User: A histidine on a loop stands out in this site on a LysR family transcriptional regulator from Nocardioides. How do edits to an 85-residue minibinder fare there?
Target: MTPPLTGARLSVSLAEIAAFIALVEHGGFTVAARELHLSQPGFSGRISRLERALGVRLVDRGVRRLTLTAEGRAFLPRARQIIESYAAGASVANG
Starting binder: SEAEMFLKDYENAKKDIAKAIDDANKIAKKLSPKNGKKASKIIDFATEKIKEAEKEPDPEKAHDLIVVKWFIAKRQLDKIIEDDQ

In silico complex, binder last:
């Protein structure tokens, strides 16, 4: 049986995606963590796990201001689509 | 312990989200009748789904469930509020 690399690499949670969207929309880790009702270590961990699962860096950590990498800018509309599609599907299923 | 920390974080998040829901209901009452009804349905649905998270025995997973459900609801509410302007 193939090791569950898919769990570490291909597994992405909706909470991780929500964290990335909130990070971008609020412009910082502290504010975004607060807005999502997550501790700052818990929020930062979700961003790191998302990056690890995607195999790319989404945010530049070497700058003073929050800045997205090219991959982060490309992923953002996909992240929003995932949340919107989940919301639409969940509403229909429970509707 | 680590388990105690996750549980405390989850309980704090539940308290904070409950307050956010109360605030959202107050806002819904100030919207136009049509948009207020839309907002209330979103809030009620989110409230029900957040309550279901209490069935999840792992507090970290329960925490993620309420975060996601409220994140989605708040985005929908913000759009309704914006459209009501």
């Amino acid at each position: 049986m193939t090791p569950p690399l898919t769990g570490a690499r291909l597994s992405v949670s909706l909470a991780e995606i929500a964290a990335f969207i909130a990070l971008v929309e609020h412009g910082g880790f502290t504010v975004a963590a607060r807005e999502l009702h997550l501790s700052q270590p818990g929020f930062s961990g979700r961003i790191s796990r998302l990056e690890r699962a995607l195999g790319v860096r989404l945010v530049d950590r070497g700058v003073r201001r929050l800045t997205l990498t090219a991959e982060g800018r490309a992923f953002l509309p996909r992240a929003r689509q995932i949340i919107e599609s989940y919301a639409a599907g969940a509403s229909v299923a429970n509707g | 312990s680590e388990a105690e920390m996750f549980l405390k974080d989850y309980e704090n998040a539940k308290k904070d989200i409950a307050k956010a829901i109360d605030d959202a209901n107050k806002i819904a009452k100030k919207l136009s009748p049509k948009n207020g009804k839309k907002a209330s349905k979103i809030i009620d649905f989110a409230t029900e789904k957040i309550k279901e998270a209490e069935k999840e025995p792992d507090p970290e997973k329960a925490h993620d469930l309420i975060v996601v459900k409220w994140f989605i609801a708040k985005r929908q509410l913000d759009k309704i509020i914006e459209d009501d302007q």

Advisor: That histidine is the target's H37. The binder meets it with its first and third helices, and the third also lies across the target's helices. All structures and outcomes here are computational estimates, not measurements.

User: Does a mutant with V to K at position 67, F to L at 71 and I to K at 72 sacrifice predicted binding strength?

Advisor: Yes, predicted strength falls sharply, and no reliable pose emerges. In the starting binder, V67 touches target L36 and L38, F71 rests on A18, I21, L36 and I83, and I72 meets Y86 and A87. Lysines probably suit this greasy surface poorly, and leucine may underfill it.

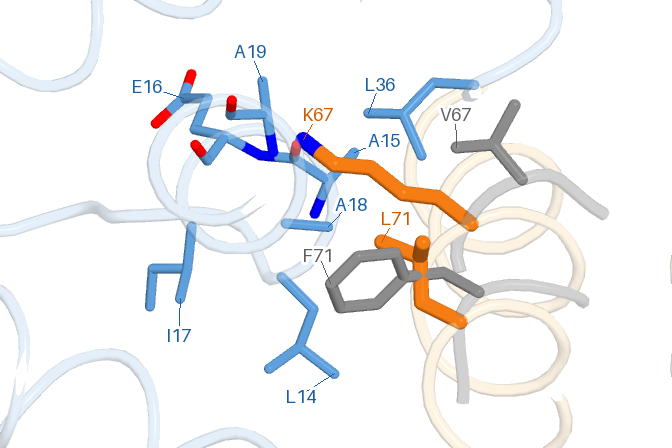
F to L at 71 and V to K at 67, overlaid on the earlier pose near target A18 and L36, with old side chains gray, new ones orange and target residues blue. Throughout, dashed lines are the polar contacts of just the one model drawn; the text goes by what most predictions agree on, which may be fewer bonds.

User: What do E to L at position 11, D to E at 16, F to Y at 45 and K to Q at 49 do to computed affinity?

Advisor: They raise predicted affinity, making this mutant the running best. Binder E16 keeps the packing on target H37 and adds a hydrogen bond, plausibly through its longer reach. Y45 trades packing on target N94 for a graze of A90, while L11 and Q49 make no lasting contact. No edit earns the credit alone.

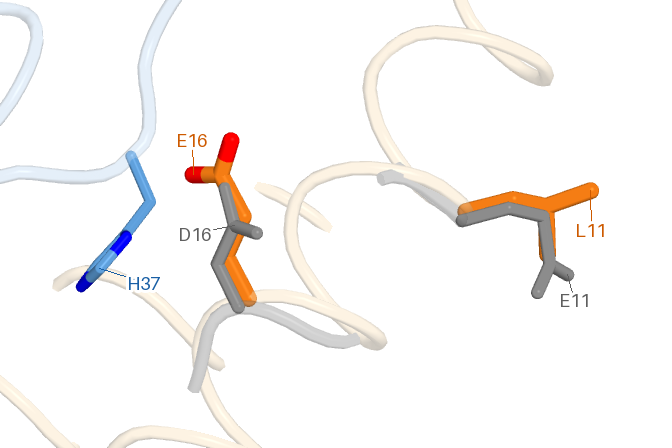
D to E at 16 and E to L at 11, with target H37.

User: Assume D to H at position 9, E to Q at 16, Y to F at 45 and K to F at 69. Is binding predicted to drop?

Advisor: Yes, steeply. Binder Q16 still bonds to target H37 and F45 packs on A90, but H9 loses a faint touch on S39. F69 leans on target Y86 without lysine's hydrogen bond, and binder V67 leaves L38. Those losses may matter, although binder Q49 picks up a bond to Y86.

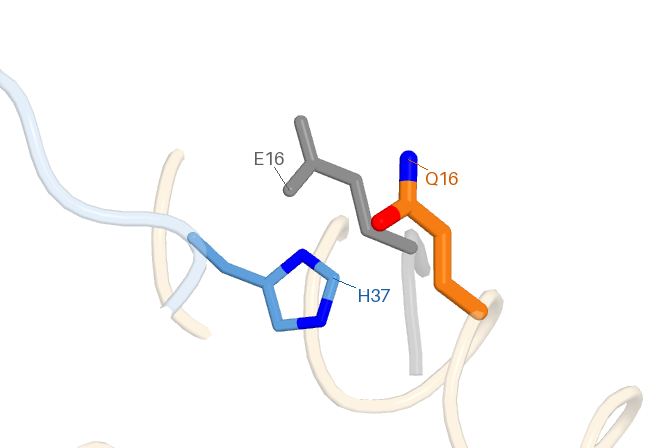
E to Q at 16, with target H37.

User: Briefly, what is the expected effect of A to K at position 13, E to R at 16 and V to R at 67?

Advisor: Binding is expected to diminish greatly, and the pose becomes uncertain. Binder A13 and E16 sit against target H37, and V67 against L36 and L38. Long, positive side chains may crowd that loop, with target R46 nearby.

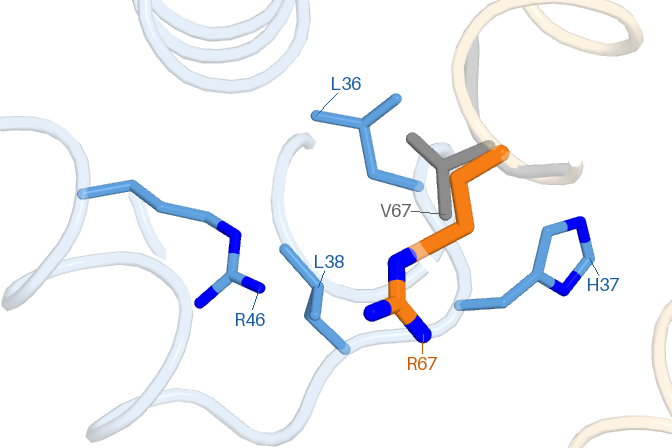
V to R at 67, with target L36, H37, L38 and R46.

User: Is weaker binding predicted from K to A at position 19, K to E at 69 and I to V at 72?

Advisor: No, better binding is predicted, and this becomes the running best. Binder E69 hydrogen-bonds to target Y86, as lysine does, and also packs against it. The smaller V72 still covers Y86 and A87, and binder Y45 settles onto A90. Position 19 stays off the interface. A snugger fit around Y86 may explain the gain.

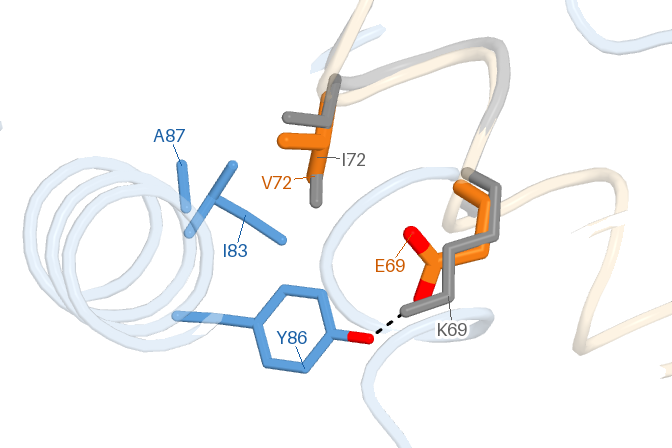
I to V at 72 and K to E at 69, with target I83, Y86 and A87.

User: Do A to N at position 13, V to K at 68 and Q to L at 76 improve predicted binding, or are they a liability?

Advisor: Together they are a serious predicted liability, leaving no trustworthy pose. Binder V68 nestles against target L14, A15 and Y86, where burying a charge is probably costly. N13 also adds bulk beside target H37, while the original Q76 only skims A87 and S91.

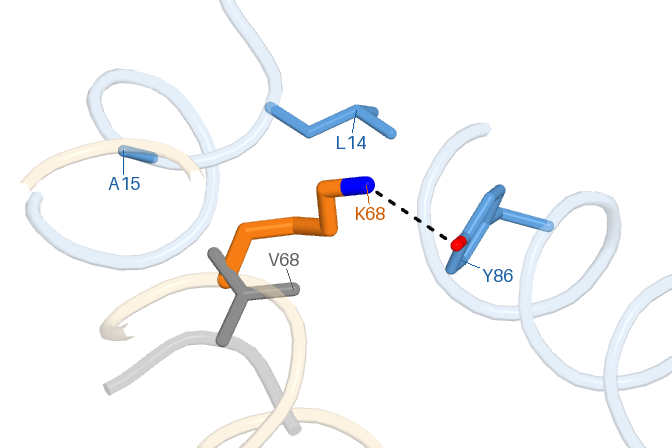
V to K at 68, with target L14, A15 and Y86.

User: Do E to Q at position 16, E to I at 60 and V to A at 67 sacrifice modelled strength?

Advisor: Yes, the predicted loss is large. Binder A67 merely brushes target L36 and misses L38, suggesting alanine is too short. Q16 keeps its hold on target H37, but binder A13 slips off it. I60 removes a negative charge near target R46 and R49.

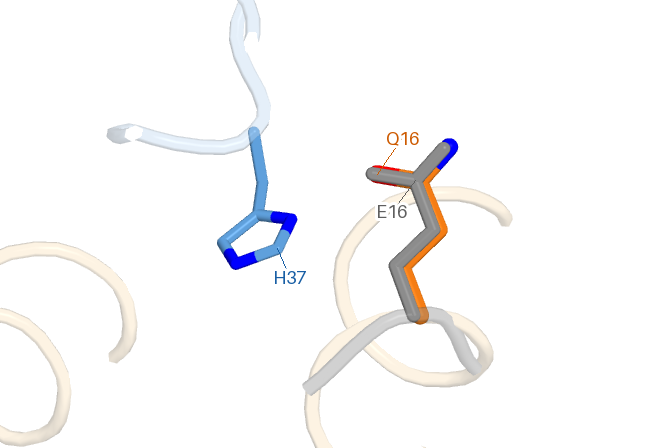
E to Q at 16, beside target H37.

User: What happens to computed affinity with E to M at position 16, I to T at 17 and F to Y at 71?

Advisor: Predicted affinity falls a long way. Binder M16 loses the hydrogen bond to target H37, T17 supplies one in place of packing, and A13 loses contact. Y71 keeps phenylalanine's partners, though its hydroxyl may be unwelcome among them.

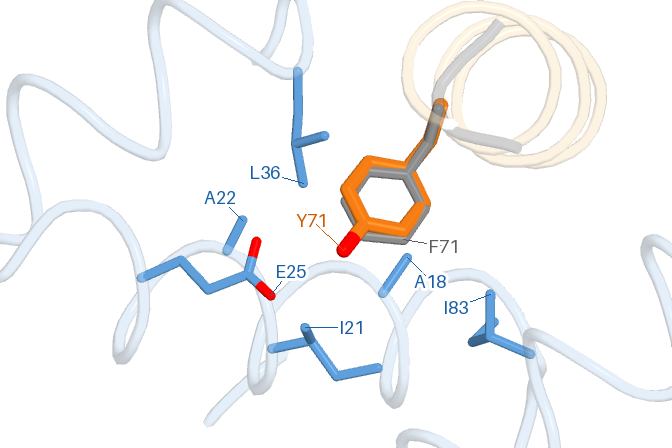
F to Y at 71, with target A18, I21, L36 and I83.

User: Suppose D to P at position 9, I to L at 17, V to I at 67 and V to A at 68. Is binding predicted to drop?

Advisor: Yes, considerably. Binder I67 preserves valine's contacts, but A68 keeps only target L14, giving up A15 and Y86. L17 lets go of target H37, and P9 of S39. Thinner packing seems to outweigh a new salt bridge from binder D64 to target R49.

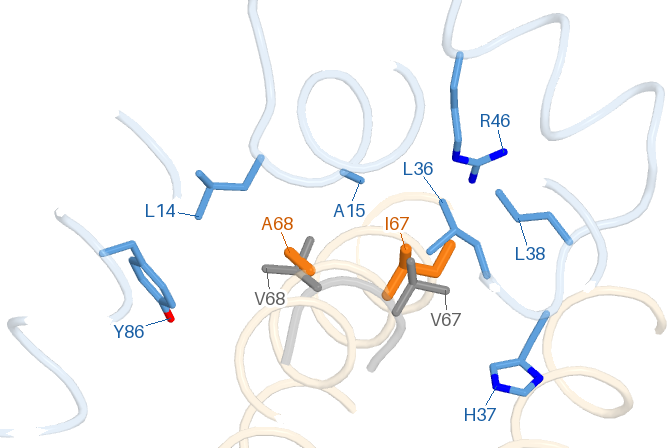
V to I at 67 and V to A at 68, with target L14, A15, L36, L38 and Y86.

User: What is expected from D to P at position 64, E to R at 69 and V to T at 72?

Advisor: Binding is expected to weaken greatly. Binder P64 forfeits the salt bridge to target R46, and proline may distort the third helix. R69 hardly reaches target Y86, losing the hydrogen bond. T72 keeps valine's contacts and adds target I83, but brings a polar group to a hydrophobic patch.

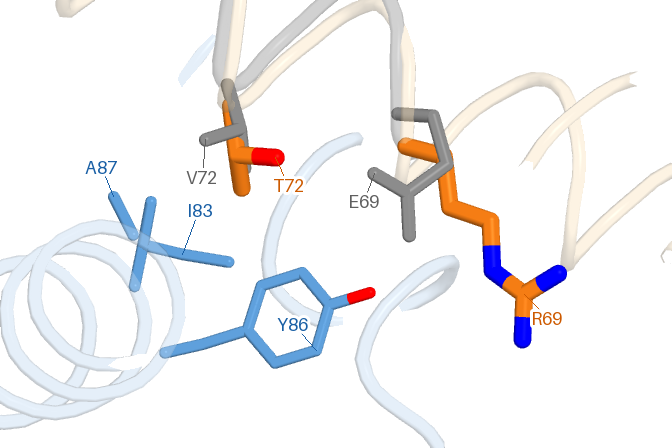
V to T at 72 and E to R at 69, with target I83, Y86 and A87.

User: Would a mutant with Y to H at position 45, E to A at 60, D to N at 64 and E to I at 69 be predicted to bind less well than the running best?

Advisor: Yes, far weaker binding is predicted. Binder N64 reduces the salt bridge with target R46 to a hydrogen bond, A60 loses touch with R46 and R49, and I69 abandons Y86. H45 shifts from target A90 to bond with N94, apparently too little compensation.

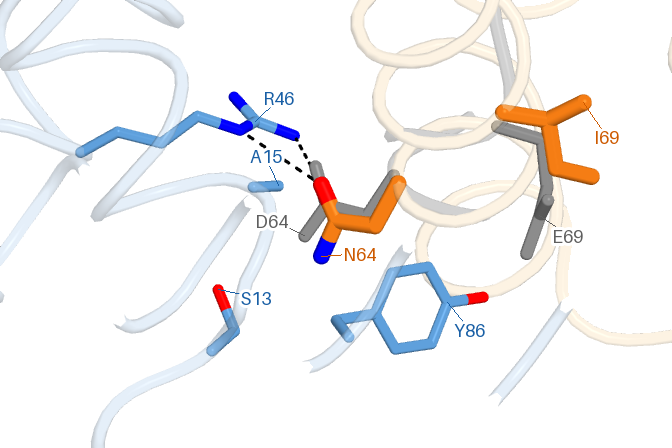
D to N at 64 and E to I at 69, with target A15, R46 and Y86.

User: Are A to F at position 13, E to D at 60, E to Q at 69 and K to R at 79 a help or a liability?

Advisor: A major liability, by prediction. Binder F13 reaches target L38 as well as H37, but binder H63 loses its bond to the H37 backbone and V67 leaves L36. The large ring may displace the loop. Q69 bonds to target Y86 without packing, D60 grazes R46, and R79 preserves lysine's salt bridge to E84.

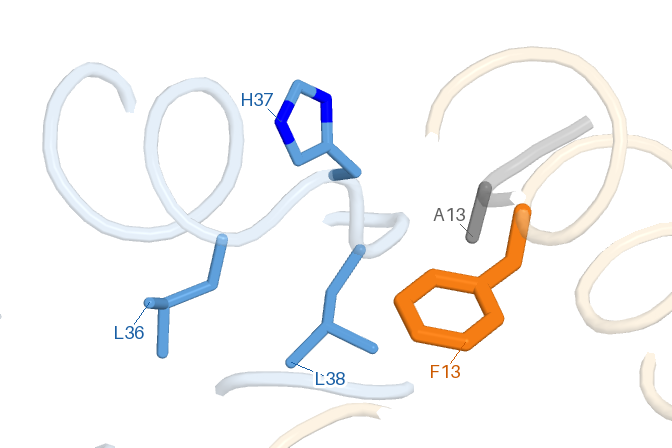
A to F at 13, with target L36, H37 and L38.

User: Is predicted strength sacrificed by E to F at position 16, E to K at 69, F to V at 71 and R to K at 75?

Advisor: Yes, heavily in the prediction, and the binder cannot be placed with confidence. F16 cannot hydrogen-bond to target H37, and V71 probably leaves a hollow over A18 and L36. The edits also replace binder E69 at target Y86, and R75, which pairs with target E25 despite lying near the positive R80.

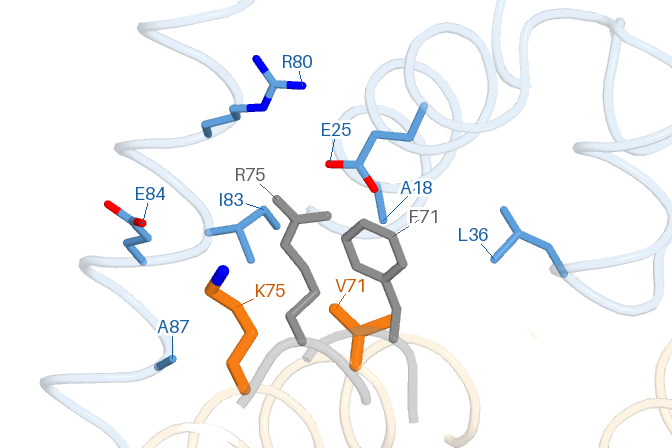
F to V at 71 and R to K at 75, with target A18, E25, L36, R80 and I83.

User: What do A to H at position 13, E to Q at 16 and E to N at 69 do to modelled affinity?

Advisor: They lower predicted affinity markedly. Binder Q16 and N69 keep their predecessors' contacts, and H13 adds a bond to the target's L36 backbone. Yet binder H63 loses its backbone bond, V67 leaves target L36 and V68 leaves A15. As with phenylalanine, bulk at 13 seems to unseat the third helix.

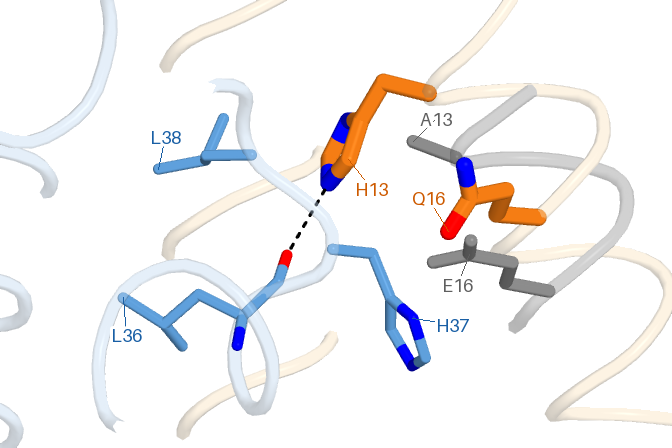
A to H at 13 and E to Q at 16, with target L36, H37 and L38.

User: Assume D to G at position 9, E to D at 60 and K to Q at 79. Is binding predicted to drop?

Advisor: No, it is predicted to stay about level, and the running best stands. Binder Q79 gives up the salt bridge to target E84, D60 forms one with R46, and G9 loses only a glancing contact with S39. The changes may cancel, or these outlying contacts may matter little.

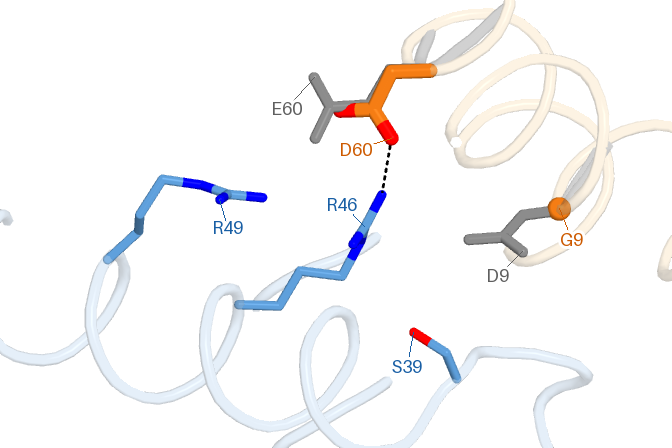
E to D at 60 and D to G at 9, with target S39, R46 and R49.

User: What is the expected effect of D to H at position 9, A to I at 13, I to L at 17 and F to Y at 71?

Advisor: Binding is expected to weaken substantially. Binder H9, I13 and L17 all engage target H37, but E16 stops packing on it and V67 leaves L38. Y71 keeps target A18 and L36 while losing I21 and I83. Crowding at the loop and the added hydroxyl are both plausible causes.

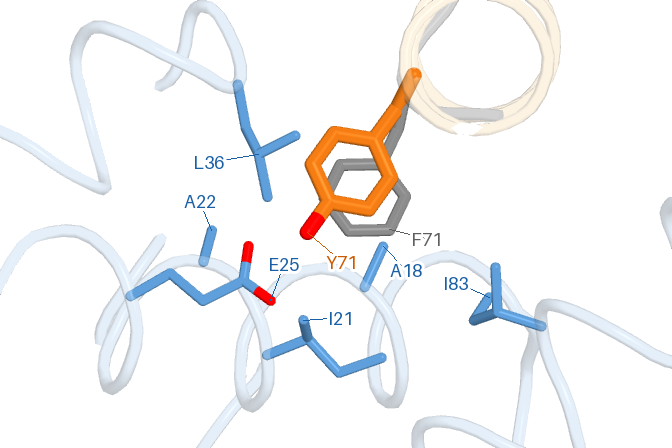
F to Y at 71, among target A18, I21, A22, E25, L36 and I83.

User: Which design is best overall?

Advisor: The mutant carrying both sets of retained edits: L11, E16, Y45 and Q49, then A19, E69 and V72. It is predicted to bind far better than the starting binder, with a confidently modelled interface.
Final binder: SEAEMFLKDYLNAKKEIAAAIDDANKIAKKLSPKNGKKASKIIDYATEQIKEAEKEPDPEKAHDLIVVEWFVAKRQLDKIIEDDQ

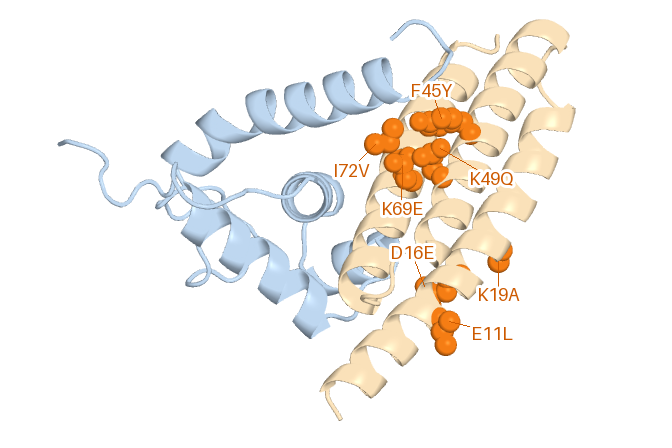
The final complex, with the target pale blue, the binder pale orange and side chains that differ from the start as orange spheres.

User: What does this target want from a binder?

Advisor: The predictions favor a hydrophobic face on the binder's third helix: V67 on target L36 and L38, V68 on L14, A15 and Y86, F71 among A18, I21, L36 and I83, and V72 on Y86 and A87. Around it, they favor binder D64 paired with target R46, E69 bonded to Y86, and R75 paired with E25. At target H37, they favor a small residue at binder position 13, hydrophobic I17, and hydrogen bonds from E16 and H63.

Because the edits come in groups, individual preferences remain inferences. The predictions argue against positive charges on the hydrophobic face, alanine at 67 or 68, a hydroxyl or smaller side chain at 71, loss of the acid at 64, and bulk at 13.